Q: A proline on this target sits among three aromatic rings and a leucine of the binder. What are the two molecules?

A: The target is an antibiotic biosynthesis monooxygenase from Actinomycetota, and the binder is an antibody Fv. All structures and binding outcomes here are computed predictions, not measurements.

Q: The target sequence is: MQAAGVTDDSARVVTVFRSRLREDAGANGYYELTAKLDARARAMPGFVDAKTFTAADGERVTVVTFDNAEHQRAWGQDPEHREAQRRGREEFYSEYSISVCEERHRGVFRRG

The starting design is: VH: QITLKESGPTLVKPTQTLTLTCTFSGFSIDTAGVWSSWIRQPPGKALEWLASIYWNDEKYYNPSLKSRLTVTKDTSKNQVVLTMTNMDPVDTATYYCARIENFSFAYWGQGTLVTVSS VL: DIQMTQSPSSLSTSVGDRVTITCRASQDIYDDLAWYQQKPGKAPKLLIYDADTLQSGVASRFSGSGSGTDFTFTISSLQPEDVATYFCQQGDTLSFTFGQGTKLEIK

Predicted structure:
Amino acid sequence: MQAAGVTDDSARVVTVFRSRLREDAGANGYYELTAKLDARARAMPGFVDAKTFTAADGERVTVVTFDNAEHQRAWGQDPEHREAQRRGREEFYSEYSISVCEERHRGVFRRG
Amino acid sequence: QITLKESGPTLVKPTQTLTLTCTFSGFSIDTAGVWSSWIRQPPGKALEWLASIYWNDEKYYNPSLKSRLTVTKDTSKNQVVLTMTNMDPVDTATYYCARIENFSFAYWGQGTLVTVSS
Amino acid sequence: DIQMTQSPSSLSTSVGDRVTITCRASQDIYDDLAWYQQKPGKAPKLLIYDADTLQSGVASRFSGSGSGTDFTFTISSLQPEDVATYFCQQGDTLSFTFGQGTKLEIK
Repeated sequence: MQAAGVTDDSARVVTVFRSRLREDAGANGYYELTAKLDARARAMPGFVDAKTFTAADGERVTVVTFDNAEHQRAWGQDPEHREAQRRGREEFYSEYSISVCEERHRGVFRRG
Repeated sequence: QITLKESGPTLVKPTQTLTLTCTFSGFSIDTAGVWSSWIRQPPGKALEWLASIYWNDEKYYNPSLKSRLTVTKDTSKNQVVLTMTNMDPVDTATYYCARIENFSFAYWGQGTLVTVSS
Repeated sequence: DIQMTQSPSSLSTSVGDRVTITCRASQDIYDDLAWYQQKPGKAPKLLIYDADTLQSGVASRFSGSGSGTDFTFTISSLQPEDVATYFCQQGDTLSFTFGQGTKLEIK
């Protein structure tokens, strides 16, 4: 039985991005840009996972995980990511919110 | 503990090429997300951004000066190099290297005055 | 290029007074604005980023506000060591631009 090493805390950082798209987002290049950004994020040091979900009412949520805060901040300073955020405000989203969270606990279940 | 230091000539003749080197200490210029930049300030005038280089070797230049500028990095020496061609007396300025955080210049070198005169 | 215009160009006031400097961008830059202090012969020092966020180690008498195109920098109570030139800088585009500066002096 081992306690977690709190003093070496490189807690994963989970970013939750909730959004609703404008009707013309696809025509404005949303899907092409997000595919490019996804590939770029996956190439960053410390990238763990990213996935986008769409709710029944059309709201989207993207969950991005990095292995620590330093690597997540490095992604926040990426020029393509910055440009995507700017274009999102102007061309893609009618609304959005961003939560950057330190992971306190993680559990996994898989049948089999 | 993070320091940046500019080095290079302080006097350059018109038409010559200026080469400046910034040496970084306290972090690696290959650290993910790190930006290195060159900025100049003519005596008594506003700051003017010249060029930036990203950790993955992507480069960005001031559009009005792009044809005259080259920025490169040498990761083995932890250095960033700026080359500016066809120097003119109006290019007399203090040249700074800097590091970006939050798209703001959080760390600066001491600066080096470059005088362009015959 | 995004042009940054500061006002006033110079200011002379007394220790303890409130100082206000404004910066206007030629287009919407959201909150992507920084403020710097520069003393003669020295490199600029970052005071504020993202329009209103105080850089670590910077005195709390310094503050910023605004969004879009109009931004304000405030020193709540001027100290003798605050004599300097102050600059704004936009970080919305990667073609960074700076204001012309405001020279602050004590009467």

How are residues named?

A: Numbering is sequential along each chain. H: and L: mark the binder's heavy and light chains; unprefixed residues, like that proline, Pro79, are the target's.

Q: Round one is H:p.Phe103Ile, replacing a CDR-H3 ring that rests against Gln77 and Arg82. What happens?

A: It ranks about the same and is not kept. Isoleucine touches Arg82 but lets go of Gln77, suggesting that this particular contact is dispensable.

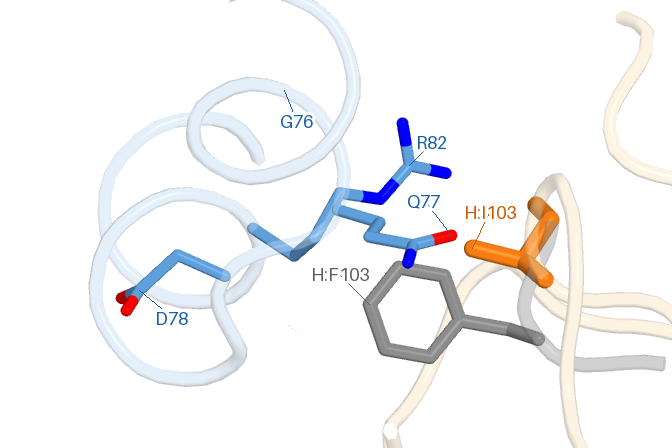
H:p.Phe103Ile near Gln77 and Arg82, with the old side chain gray, the new one orange and target residues blue. Here and below, any dashes link polar atoms that lie close in one sampled model; the description keeps to bonds found in a majority of the models.

Q: What about H:p.Ala32Asn + H:p.Phe103Met + L:p.Asp32Ser? Besides that ring, it replaces an alanine against Pro45 and an aspartate salt-bridged to Arg82.

A: The prediction is level, so the start stays. Asparagine and methionine preserve the packing, and serine hydrogen-bonds to Arg82. New backbone bonds from H:Gly33 and H:Asn102 to Gln77 may offset losing the salt bridge and H:Trp55's contact with Met44.

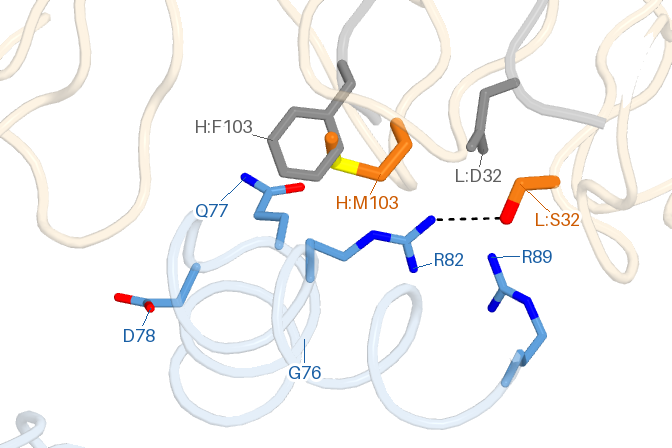
H:p.Phe103Met and L:p.Asp32Ser with Gln77, Arg82 and Arg89.

Q: L:p.Asp92Arg alters a CDR-L3 residue that grazes Arg82, Arg86 and Arg89. How does it fare?

A: It ranks far worse, with no reliable binding arrangement. Adding a positive charge beside three arginines probably causes repulsion.

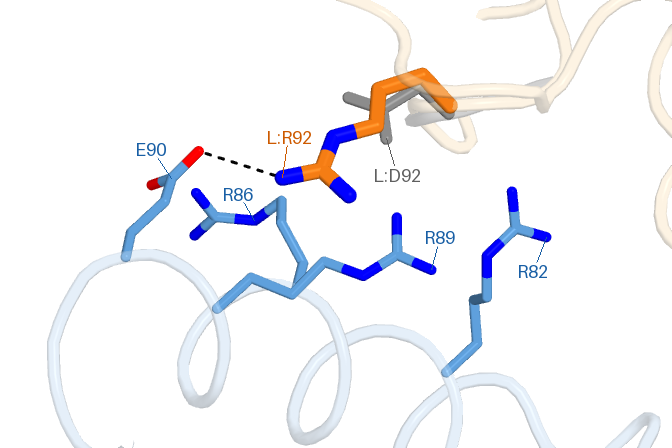
L:p.Asp92Arg with Arg82, Arg86 and Arg89.

Q: And H:p.Ile100Phe, where the CDR-H3 isoleucine just brushes Gln77?

A: The ranking hardly moves, and the change is dropped. The ring also only brushes Gln77, so its bulk seems unused. H:Asn102 gains a backbone bond to Gln77, while H:Trp55 leaves Met44.

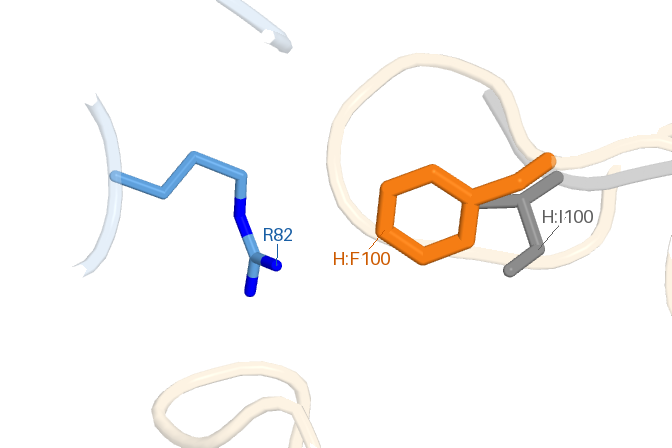
H:p.Ile100Phe with Arg82.

Q: In H:p.Gly33Phe + L:p.Gly91Thr, the first glycine skims Ala74 and Gln77, and the second bonds to Arg82 through its backbone. What is the result?

A: A tie, leaving the start in place. Phenylalanine lies against Met44, Pro45 and Ala74, threonine keeps the backbone bond, and hydrogen bonds to Glu80 and Gln77 appear elsewhere. However, H:Ala32, H:Trp35 and H:Trp55 each lose a contact, which may cancel the gains.

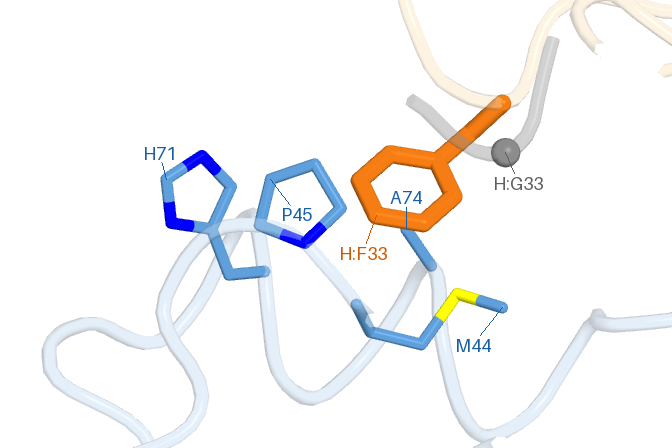
H:p.Gly33Phe with Met44, Pro45 and Ala74.

Q: Next is H:p.Ala32Arg + L:p.Tyr30His. The alanine touches Pro45; the CDR-L1 tyrosine lies on Arg89 and hydrogen-bonds to Glu90. What follows?

A: The pair comes out far behind in the prediction and cannot be placed with confidence. Another arginine may suit this arginine-rich surface poorly, but neither change is isolated.

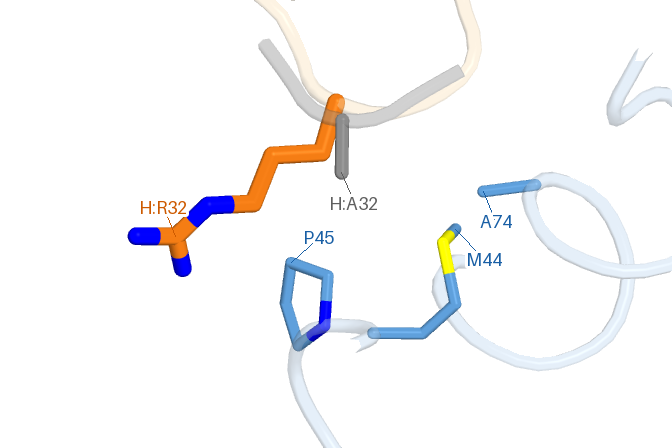
H:p.Ala32Arg with Met44, Pro45 and Ala74.

Q: What does H:p.Trp35Pro do? This CDR-H1 tryptophan covers Pro79 and hydrogen-bonds to the Gln77 backbone.

A: The modelled interaction gets much weaker, and no dependable complex emerges. Proline lacks both the broad ring and the hydrogen-bond donor, and may also distort the backbone.

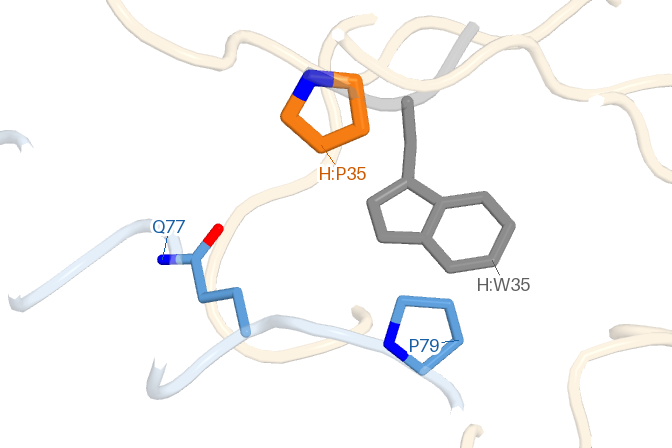
H:p.Trp35Pro with Gln77 and Pro79.

Q: H:p.Glu101Asp shortens a CDR-H3 acid that scarcely reaches Gln77. Where does it rank?

A: Better, making it the running best. Aspartate still scarcely reaches Gln77, but H:Asn102 gains its backbone bond there. That bond also appears in tied rounds, so the contacts do not fully explain the gain.

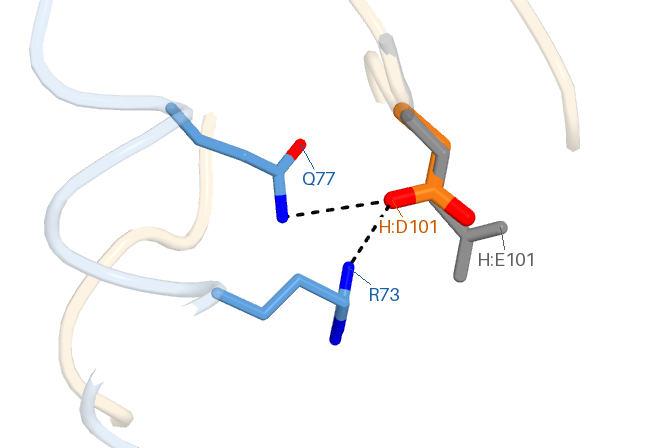
H:p.Glu101Asp with Arg73 and Gln77.

Q: And H:p.Ser28Leu, at a CDR-H1 position with no lasting target contact?

A: The prediction is essentially unchanged, and serine stays. Leucine finds no steady partner either, presumably being too distant.

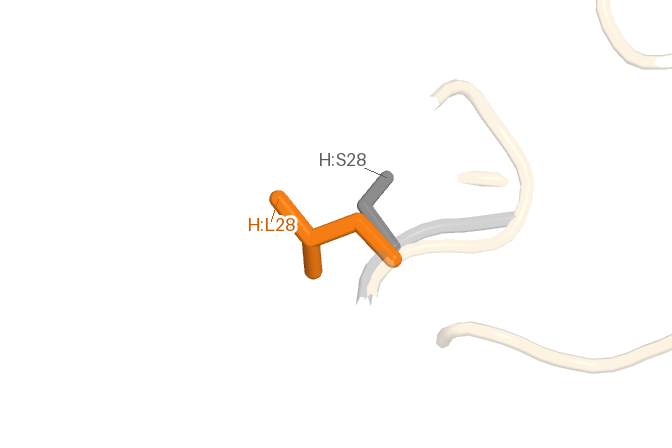
H:p.Ser28Leu, with no target residue close enough to show.

Q: H:p.Phe103Asn + L:p.Asp92Glu replaces the ring on Gln77 and Arg82, plus an aspartate that now touches Arg86 and salt-bridges to Arg89. What happens?

A: It ranks far below the running best, with no trustworthy placement. Since isoleucine and methionine are tolerated at H:103, losing hydrophobic character is a plausible cause, though the longer acid may contribute.

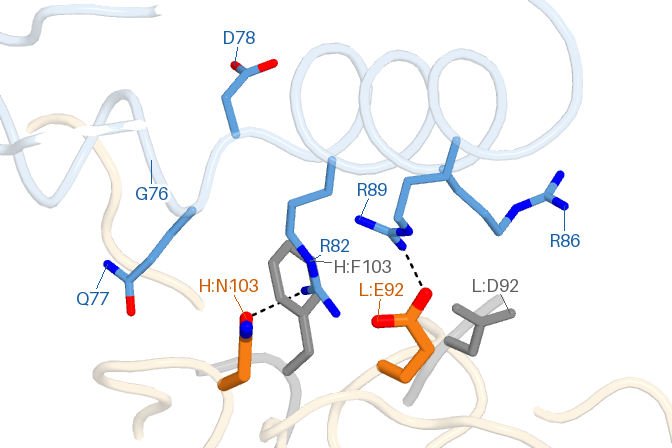
H:p.Phe103Asn + L:p.Asp92Glu with Gln77, Arg82, Arg86 and Arg89.

Q: How about L:p.Tyr30Phe + L:p.Thr93Asp? The tyrosine rests on Arg89, and the CDR-L3 threonine has no regular partner.

A: This pair comes out ahead in the prediction, and both changes carry forward. Phenylalanine stays on Arg89, while aspartate lightly touches Arg86. Extra negative charge near the arginines may help, but the credit cannot be divided.

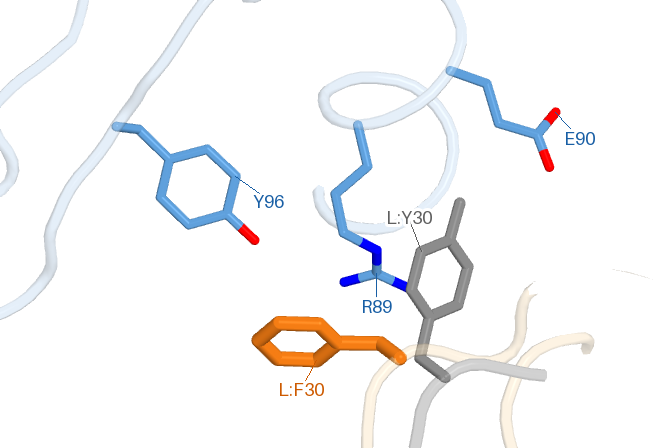
L:p.Tyr30Phe with Arg89, Glu90 and Tyr96.

Q: L:p.Phe30Leu then replaces that ring on Arg89. With what effect?

A: The modelled interaction gets weaker, so phenylalanine remains. Leucine still meets Arg89, and L:Asp92 gains a salt bridge to Arg86. But the bridges from L:Asp32 to Arg89 and H:Asp101 to Arg73 disappear, as does a like-charge encounter between H:Arg99 and Arg73. A flat ring may position Arg89 better.

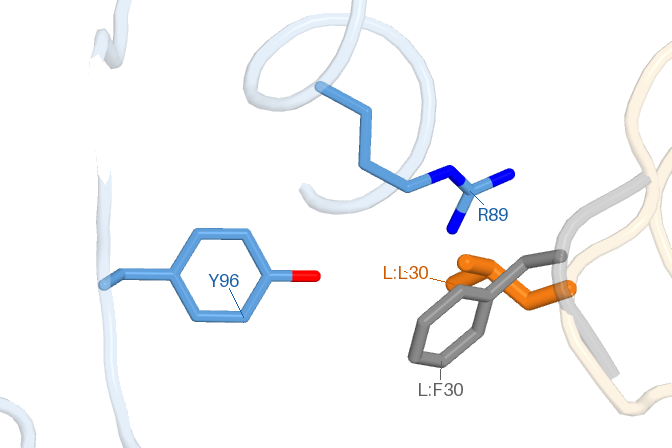
L:p.Phe30Leu with Arg89 and Tyr96.

Q: What of H:p.Ile100Leu, back at the isoleucine brushing Gln77?

A: It ranks better and joins the running best. The leucine's backbone hydrogen-bonds to Gln77. Moving the side-chain branch away from the main chain may let the loop settle in a way that isoleucine and bulky phenylalanine do not.

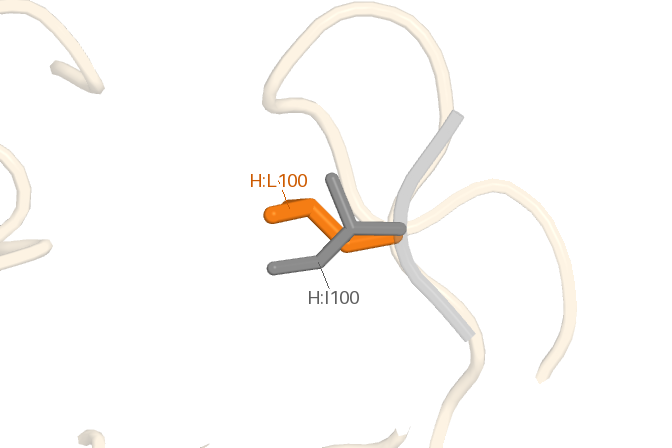
H:p.Ile100Leu, with no target residue close enough to show.

Q: H:p.Trp35His replaces the tryptophan that now lies against both Gln77 and Pro79 and bonds to the Gln77 backbone. How does it do?

A: It falls behind in the prediction. Histidine keeps the bond but loses the packing. Although H:Phe103 reaches Pro79, H:Gly33 releases Gln77 and H:Tyr54 releases Asp78. The large ring apparently matters beyond its hydrogen bond.

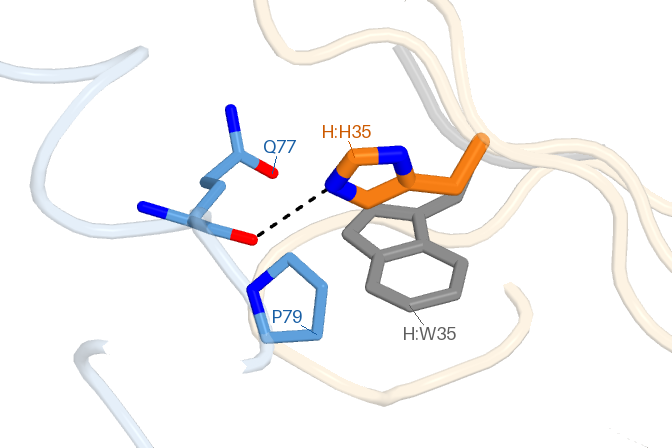
H:p.Trp35His with Gln77 and Pro79.

Q: And H:p.Leu100His + L:p.Leu94Trp, where the first leucine bonds to Gln77 and the second, in CDR-L3, touches Pro79?

A: The design ranks far worse. Histidine loses the backbone bond, tryptophan stays on Pro79, and H:Tyr54's bond to Asp78 and H:Trp55's contact with Met44 vanish. Crowding around Pro79, polarity at H:100, or both could be responsible.

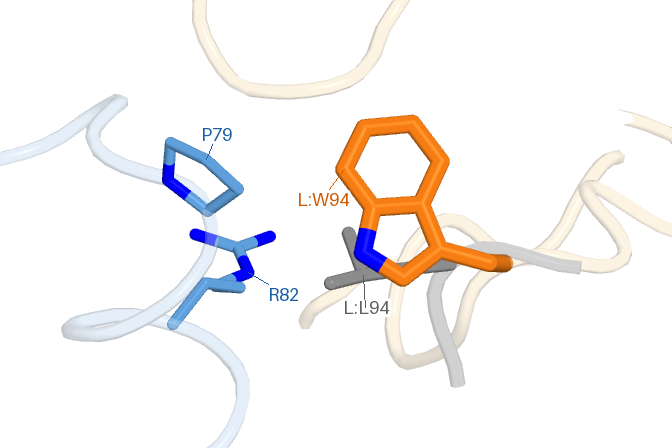
L:p.Leu94Trp with Pro79 and Arg82.

Q: Consider H:p.Tyr54Phe + L:p.Asp32Glu + L:p.Asp92Ser. The CDR-H2 tyrosine lies along Gln77, Asp78 and Pro79, bonding to the Asp78 backbone. L:Asp32 salt-bridges to Arg82 and Arg89, while L:Asp92 touches Arg86 and bridges to Arg89. What results?

A: The modelled interaction gets stronger, and all three are kept. Phenylalanine retains the packing without the bond, glutamate keeps both bridges and adds packing against Arg82, and serine merely skims Arg82 and Arg86. Glutamate's reach may outweigh the losses, but no round isolates it.

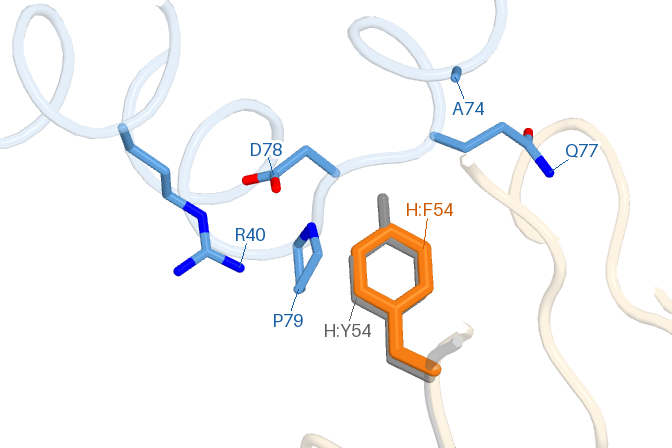
H:p.Tyr54Phe with Gln77, Asp78 and Pro79.

Q: Which design is best overall?

A: The one carrying H:p.Tyr54Phe + H:p.Ile100Leu + H:p.Glu101Asp + L:p.Tyr30Phe + L:p.Asp32Glu + L:p.Asp92Ser + L:p.Thr93Asp. It ranks far better than the start, with a confidently predicted interface.

Its sequence is: VH: QITLKESGPTLVKPTQTLTLTCTFSGFSIDTAGVWSSWIRQPPGKALEWLASIFWNDEKYYNPSLKSRLTVTKDTSKNQVVLTMTNMDPVDTATYYCARLDNFSFAYWGQGTLVTVSS VL: DIQMTQSPSSLSTSVGDRVTITCRASQDIFDELAWYQQKPGKAPKLLIYDADTLQSGVASRFSGSGSGTDFTFTISSLQPEDVATYFCQQGSDLSFTFGQGTKLEIK

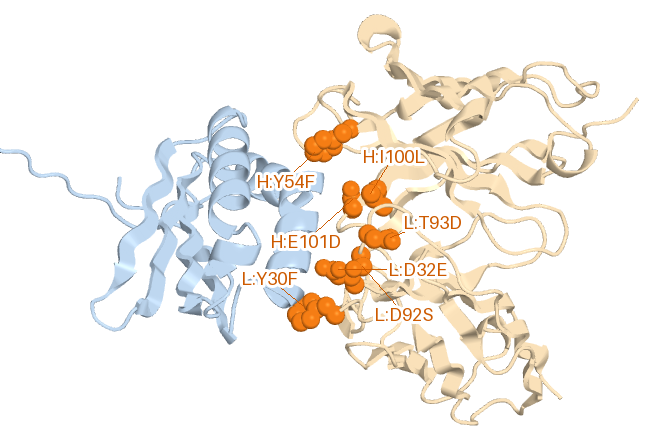
The final complex, with the target pale blue, the binder pale orange and side chains that differ from the start as orange spheres.

Q: So what does this target want from a binder?

A: The predictions favor a hydrophobic enclosure for Pro79, built from H:Trp35, H:Phe54, H:Tyr60 and L:Leu94. Gln77 takes backbone hydrogen bonds from H:Gly33, H:Leu100 and H:Asn102, with the shorter acid preferred at H:101 and a hydrophobic side chain at H:103. Arg82 and Arg89 are best met by an acid at L:32, the backbone of L:Gly91 and an aromatic ring at L:30. At the edge, H:Trp55 covers Met44 and Pro45, and H:Glu58 pairs with Arg40.

The predictions disfavor shrinking H:Trp35, leucine at L:30 and positive charge at L:92. On the less certain evidence of paired changes, they also argue against arginine at H:32, polar residues at H:100 or H:103, and extra bulk at L:94.